# Fitting an antibody to a mixed hydrophobic and acidic surface

This site on the succinyl-CoA synthetase alpha subunit, possibly a single domain of it, poses a chemical problem: aromatic and aliphatic side chains share the surface with carboxylates, which are costly to strip of water. An antibody Fv must accommodate both. All structures and binding outcomes here are computed, and none has been tested experimentally.

Target: MSKEIKDKNYEFYINADLSEYAGKWIAIVDGKVVASGEDPEEVYMKAEKKGGKDISLAYVPTDDLLIL

Starting Fv: VH: QVQLVQSGAEVKKPGASVKVSCKASGYTFTEYYIHWVRQAPGQGLEWMGWIDPILGHTNYTQMFQGRVTMTRDTSISTAYMEVSRLRSDDTAVYYCARLRFFFPATGSDDVWGKGTTVTVSS VL: QSALTQPPSASGSPGQSVTISCTGTSSEVGRLKFVSWYQQHPGKAPKLMIYEVSKRPSGVPDRFSGSKSGNTASLTVSGLQAEDEADYYCSSLAKKGTYVFGGGTKLTVL

Here is the predicted structure of the unmutated complex.
Amino acid sequence: MSKEIKDKNYEFYINADLSEYAGKWIAIVDGKVVASGEDPEEVYMKAEKKGGKDISLAYVPTDDLLIL
Amino acid sequence: QVQLVQSGAEVKKPGASVKVSCKASGYTFTEYYIHWVRQAPGQGLEWMGWIDPILGHTNYTQMFQGRVTMTRDTSISTAYMEVSRLRSDDTAVYYCARLRFFFPATGSDDVWGKGTTVTVSS
Amino acid sequence: QSALTQPPSASGSPGQSVTISCTGTSSEVGRLKFVSWYQQHPGKAPKLMIYEVSKRPSGVPDRFSGSKSGNTASLTVSGLQAEDEADYYCSSLAKKGTYVFGGGTKLTVL
């Protein structure tokens, strides 16, 4: 994964309103959420099926994000 | 030089607690989850859990739920792992690691601490 | 018992190839999309040799290769050398974002 793509997905994760994904895993491609769900392997595979490359996988907590 | 530097060896009695530190340097600490993995003498690697250093959220293996607490202090780029109610079978080397796979940043190689030996004996 | 089963030992002579298996034994490990292999010499931290089933980190020689078929991942070490004598662990992403290691395989170079 190139540094530019890594930085874009990271910047999205720390800046975006992810409250709709609370308690879920998300796949981020090109600074956008492209899949979400309960199981991270399935979420990653959904992003791949959509043609996603350089996929970032993260968990969105329920309590700590809502407090920020 | 990317590295994780762990605190020194500990000798504890059964029933006590131990807290191991893991200081990151050479990279942005908040960009990667920190994992904790232990290894009893002559045994295999056992994953204990991870912490998201930005949000403080944790995920523990079921066996350690209720006995382990993982925390961090982002101002000094340091993760901590505490095991309570120690038993003799908690004697192990405890590693912290930044693993390649997990967000927030992917594509970087693994970084492992050198391990912290915890000995629990009466 | 681990959700990833490895043989406890393997051996080969210098120059031979050895394959170490890693089999998912429960739904906990899913489809083994994210299998890694680690090498560990005595007294040292594990070293990542293979990630995402078959990819090699920079600096790992190409005589280390990984593959998967069904619920079994494999590490193949070709052209065995004395320094390849070590413990080898597979690992995988597991349900709910947890992680699991196999029980390990002690590789002896005869």

Numbering is sequential along each chain. Binder residues carry VH or VL, and all others are the target's. Each mutant is built on and compared with the baseline, the best design so far.

## 1. VL G97L

How is VL G97L predicted to bind compared with the baseline? Far more weakly. In CDR-L3, VL G97 only grazes target W25 and P40, and with leucine there the model finds no reliable binding arrangement. There may be no room for a side chain.

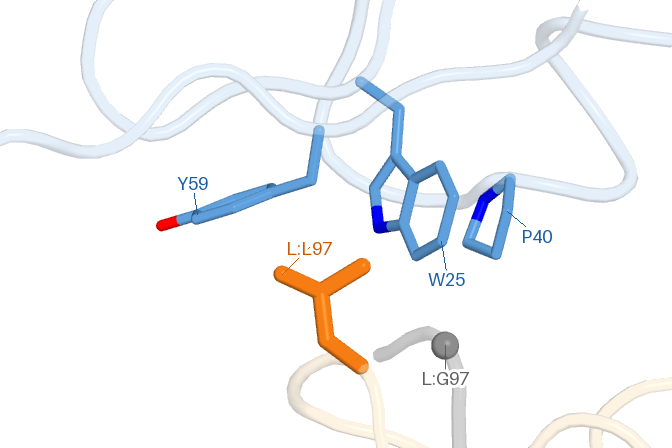
VL G97L near target W25, P40 and Y59, with the old side chain gray, the new one orange and target residues blue. Throughout, dashed lines are the polar contacts of just the one model drawn; the text goes by what most predictions agree on, which may be fewer bonds.

## 2. VH F102K

Would VH F102K disrupt binding? No, it is predicted to enhance binding, and the mutant becomes the baseline. The CDR-H3 phenylalanine rests against target W25, whereas lysine merely brushes L57. These contacts do not explain the gain.

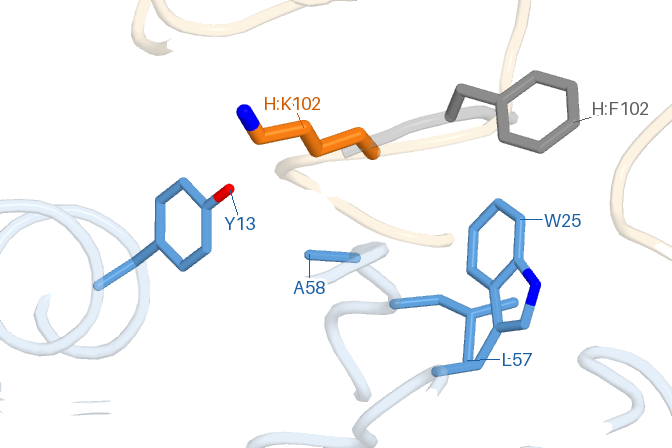
VH F102K near target Y13, W25, L57 and A58.

## 3. VH L55F

Would VH L55F compromise the hold on the target? Unlikely; the predicted hold tightens, and the swap is kept. In the baseline, this CDR-H2 leucine contacts target P61. Phenylalanine also reaches Y13, L65 and L66, so its broad ring probably covers this hydrophobic patch more fully.

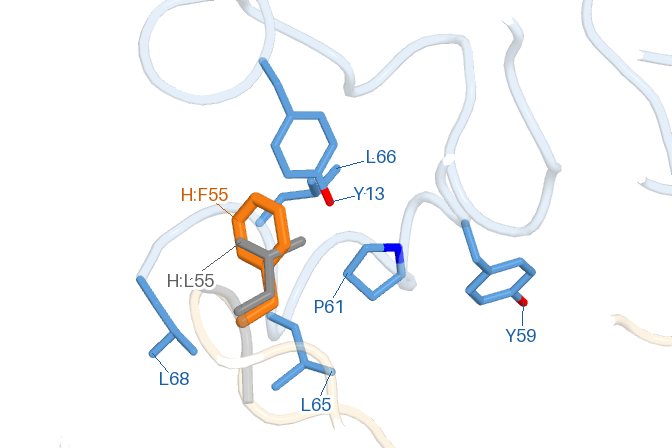
VH L55F near target Y13, P61, L65 and L66.

## 4. VH F103K, VL K33D

Does VH F103K with VL K33D outperform the baseline? No, its predicted binding is far weaker. In CDR-H3, VH F103 lies against target Y13 and A58, while lysine finds no lasting contact. In CDR-L1, VL K33 forms a salt bridge with target E48; aspartate loses it and brings negative charge close to E41. Lost packing and repulsion could each contribute.

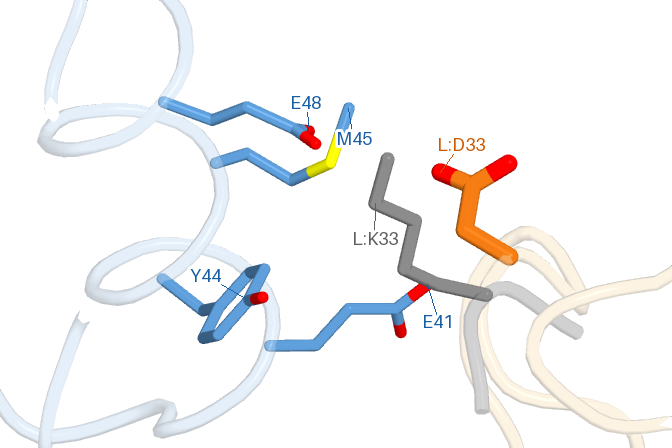
VL K33D near target E41, Y44, M45 and E48.

## 5. VH D52L, VL R31N

How does VH D52L with VL R31N compare with the baseline? It is expected to bind far more weakly. Leucine replaces the VH D52 hydrogen bond to target Y13 with nonpolar contact, and its CDR-H2 neighbors lose packing against Y13, Y59 and P61. VL N31 keeps the backbone hydrogen bond to target E41 but lacks arginine's contact with M45. The aspartate may help position its loop, though the swaps are not separated.

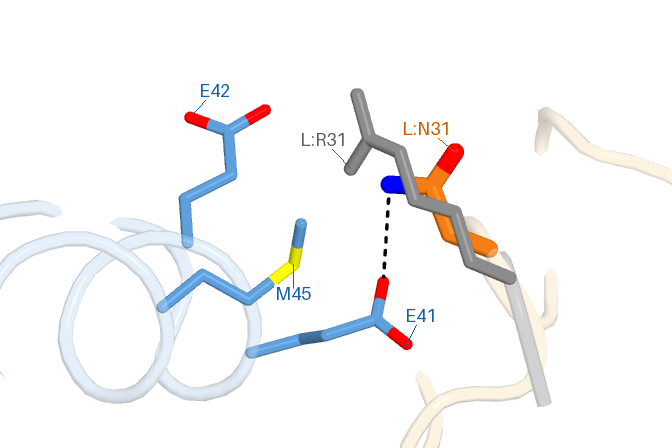
VL R31N near target E41, E42 and M45.

## 6. VL R31H/K33R

Would VL R31H/K33R disrupt binding? No, modeled binding improves, and both swaps carry forward. VL H31 adds packing against target E41, while VL R33 preserves the E48 salt bridge but loses contact with Y44. In CDR-L3, VL K95 gains salt bridges to target D39 and E42. The pair may seat VL better on this acidic stretch, but neither swap can be credited alone.

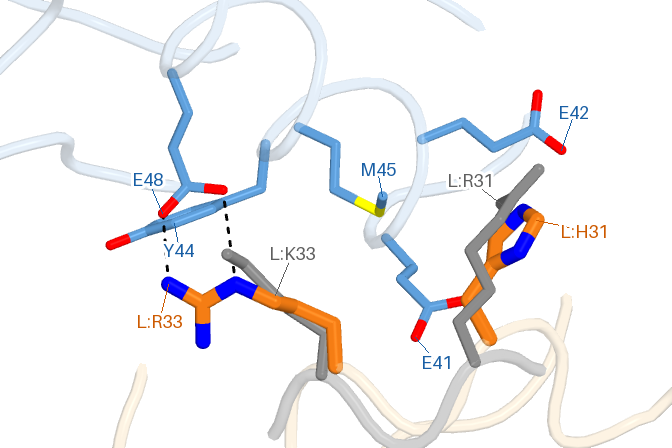
VL R31H/K33R near target E41, M45 and E48.

## 7. VL F34W/G97K

Would VL F34W/G97K compromise the hold? Yes, severely, according to the prediction. In the baseline, VL F34 of CDR-L1 leans on target Y44, and VL G97 skims W25 and P40. The mutant yields no dependable complex. Crowding at VL 97 would fit the earlier leucine result, but tryptophan may also contribute.

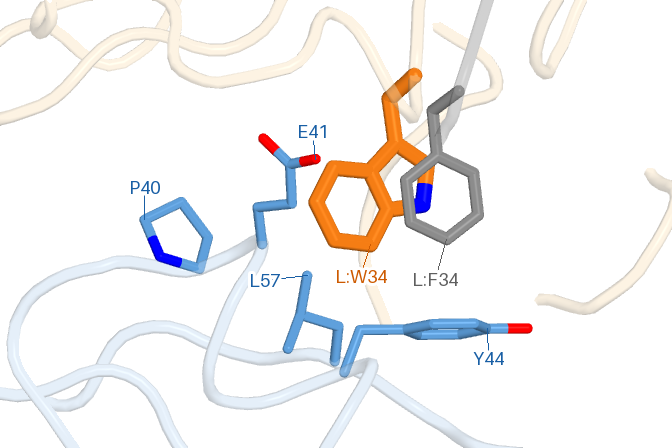
VL F34W near target P40, E41, Y44 and L57.

## 8. VL F34W

Does VL F34W alone outperform the baseline? No, it is predicted to fall far short. Tryptophan retains contact with target Y44 and adds E41, but VL L32 and VL R33 lose their backbone hydrogen bonds to E41, and VL H31 leaves M45. The larger ring probably pushes CDR-L1 out of position.

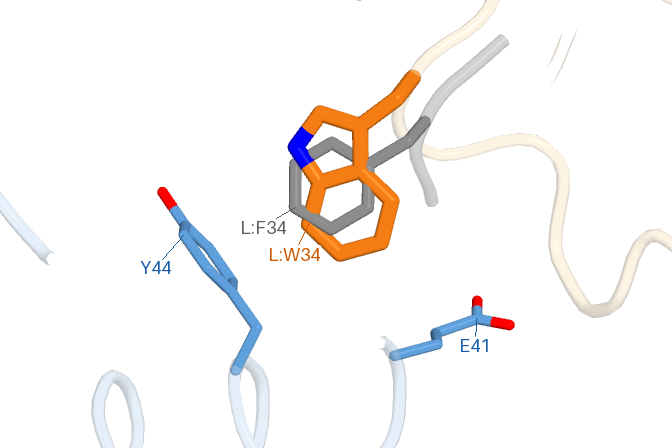
VL F34W near target E41 and Y44.

## 9. VH I54G, VL R33D

How does VH I54G with VL R33D bind relative to the baseline? Much more weakly, in the model. Glycine gives up the CDR-H2 isoleucine's packing against target Y10, Y13 and L68. VL D33 loses the E48 salt bridge and the backbone bond to E41, whose charge it now approaches. Both swaps plausibly hurt.

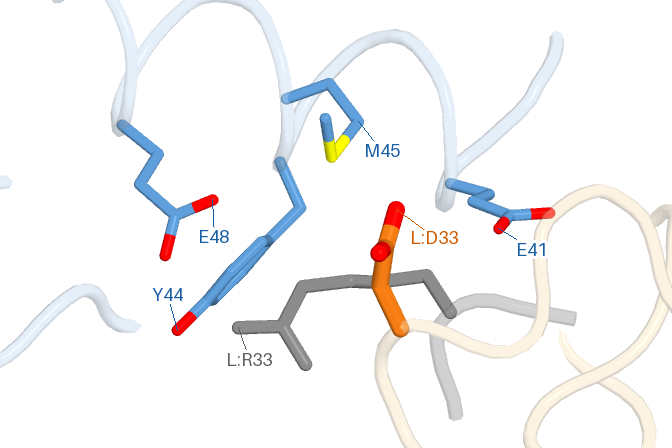
VL R33D near target E41, Y44, M45 and E48.

## 10. VH F55L/K102G

Would VH F55L/K102G disrupt binding? Yes, predicted binding weakens. Leucine keeps target Y13 and P61 but misses L66 and L68, consistent with the earlier benefit of phenylalanine. In this baseline, VH K102 makes a backbone-to-backbone hydrogen bond with target L57. Glycine loses it, perhaps by loosening the loop, though its share of the decline is unknown.

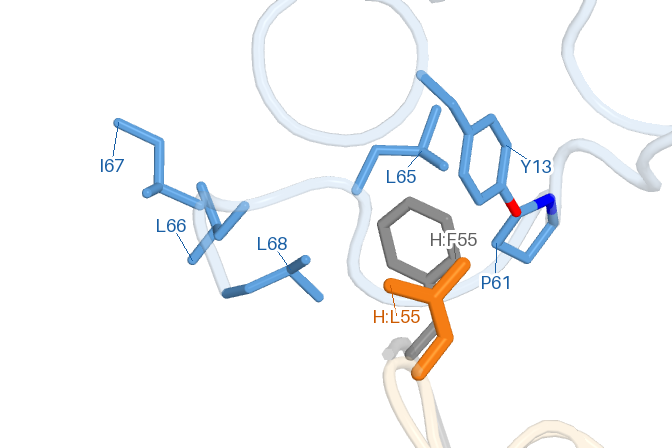
VH F55L near target Y13, P61, L66 and L68.

## 11. VL H31V

Would VL H31V compromise the hold? Unlikely; the predicted hold stays about the same, and the baseline stands. Valine keeps the backbone bond to target E41 and the contact with M45. Side-chain packing on E41 and the salt bridge from VL K95 to E42 disappear, so these seem dispensable.

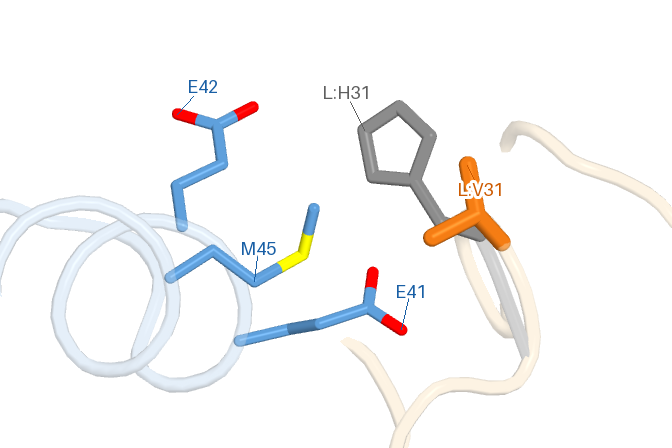
VL H31V near target E41, E42 and M45.

## 12. VL L93R

Does VL L93R outperform the baseline? No, its computed binding is far weaker. The CDR-L3 leucine nestles against target P40 and E41, while arginine touches only E41 and forms no salt bridge. The Fv shifts, breaking hydrogen bonds from VH Y33 to target Y59 and VL H31 to E41. This spot apparently suits a compact nonpolar group despite the nearby acid.

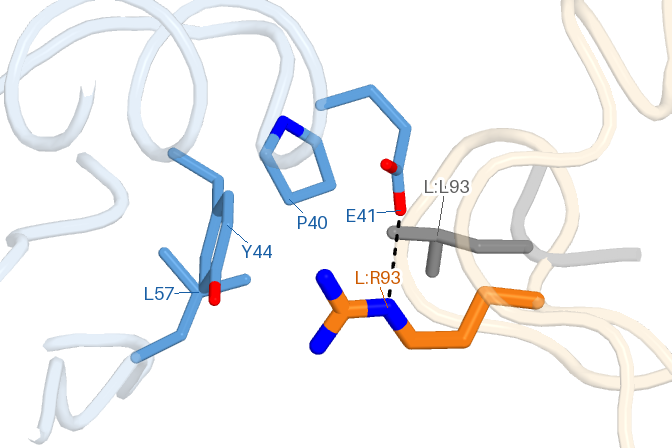
VL L93R near target P40, E41, Y44 and L57.

## 13. VH Y33L, VL L32N

How does VH Y33L with VL L32N compare with the baseline? It is predicted to bind far less tightly. In CDR-H1, VH Y33 packs against target W25 and hydrogen-bonds to the Y59 backbone; leucine does neither. VL 32 keeps its backbone bond to target E41. Losing tyrosine's ring and hydroxyl is the likelier cause, though it is not tested alone.

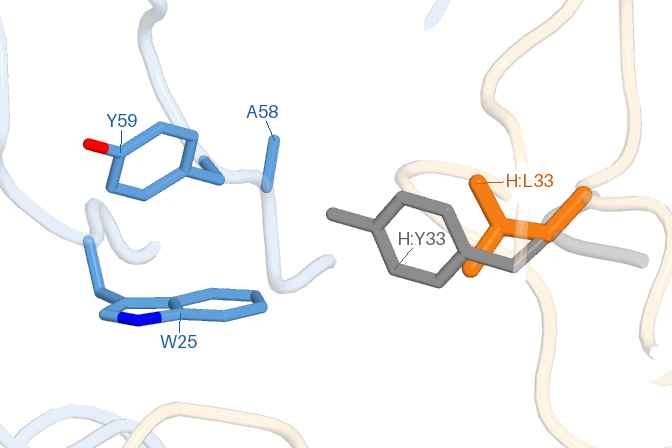
VH Y33L near target W25, A58 and Y59.

## 14. VH H57N, VL L32Y

Would VH H57N with VL L32Y disrupt binding? No, binding is expected to improve, and this mutant becomes the baseline. In CDR-H2, asparagine keeps histidine's contact with target P61 but gives up Y59 and L65, while VH W50 gains contact with Y59. VL Y32 makes the same backbone bond to E41 as leucine. The contacts do not clearly explain the gain or assign it to either swap.

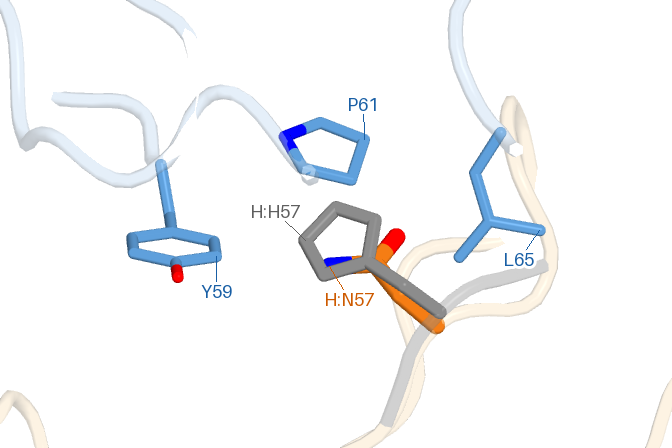
VH H57N near target Y59, P61 and L65.

## 15. VL R33E

Would VL R33E compromise the hold? Yes, the modeled hold loosens. Glutamate retains the backbone bond to target E41 and packing against E41 and M45, but loses the E48 salt bridge. This single swap suggests that positive charge matters here, in line with both aspartate mutants.

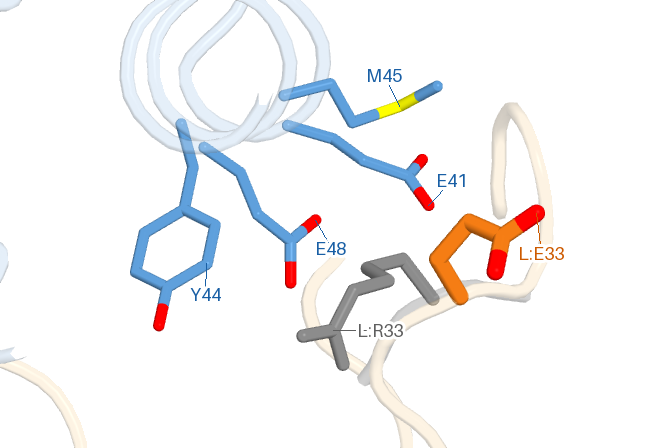
VL R33E near target E41, Y44, M45 and E48.

## 16. VH N57S, VL F34Y

Does VH N57S with VL F34Y outperform the baseline? No, predicted binding is much weaker. VH 57 still touches target P61, VL 34 still touches Y44, and VH I54 even gains I14, so the contacts leave the drop unexplained. Like tryptophan, tyrosine may fit poorly at VL 34, but serine could be responsible.

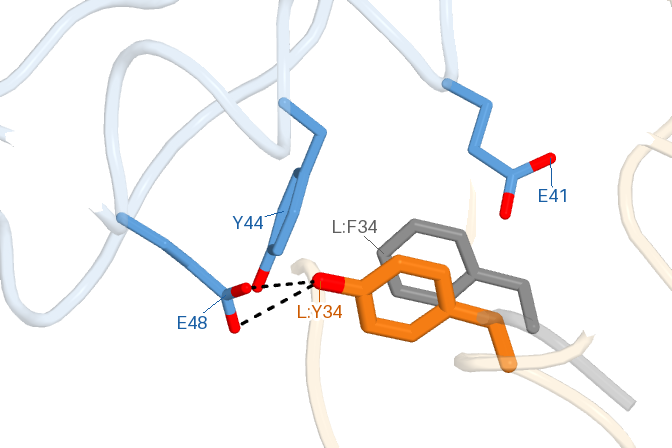
VL F34Y near target E41, Y44 and E48.

## What the target wants

The best design is mutant 14, carrying VH L55F/H57N/F102K and VL R31H/L32Y/K33R. Its interface is modeled with confidence, and it is predicted to bind far better than the starting Fv.

Final Fv: VH: QVQLVQSGAEVKKPGASVKVSCKASGYTFTEYYIHWVRQAPGQGLEWMGWIDPIFGNTNYTQMFQGRVTMTRDTSISTAYMEVSRLRSDDTAVYYCARLRFKFPATGSDDVWGKGTTVTVSS VL: QSALTQPPSASGSPGQSVTISCTGTSSEVGHYRFVSWYQQHPGKAPKLMIYEVSKRPSGVPDRFSGSKSGNTASLTVSGLQAEDEADYYCSSLAKKGTYVFGGGTKLTVL

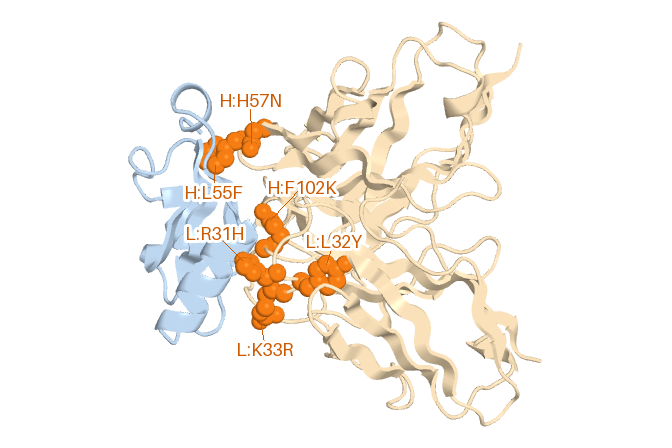
The final complex, with the target pale blue, the binder pale orange and side chains that differ from the start as orange spheres.

For VH, the predictions favor an aromatic ring at 55, covering target Y13, P61, L66 and L68. Evidence from paired swaps also supports keeping VH I54 and VH F103 against Y13, VH D52 in CDR-H2, and VH Y33 between W25 and the Y59 backbone. VH 102 does better with lysine than phenylalanine, for unclear reasons.

For VL, they favor a CDR-L1 backbone positioned to hydrogen-bond with target E41, a positive side chain at 33 facing E48, phenylalanine at 34 against Y44, and leucine at 93 against P40. VL 31 accepts histidine or valine. They argue against acids at VL 33, larger rings at VL 34, arginine at VL 93, and bulky replacements for VL G97.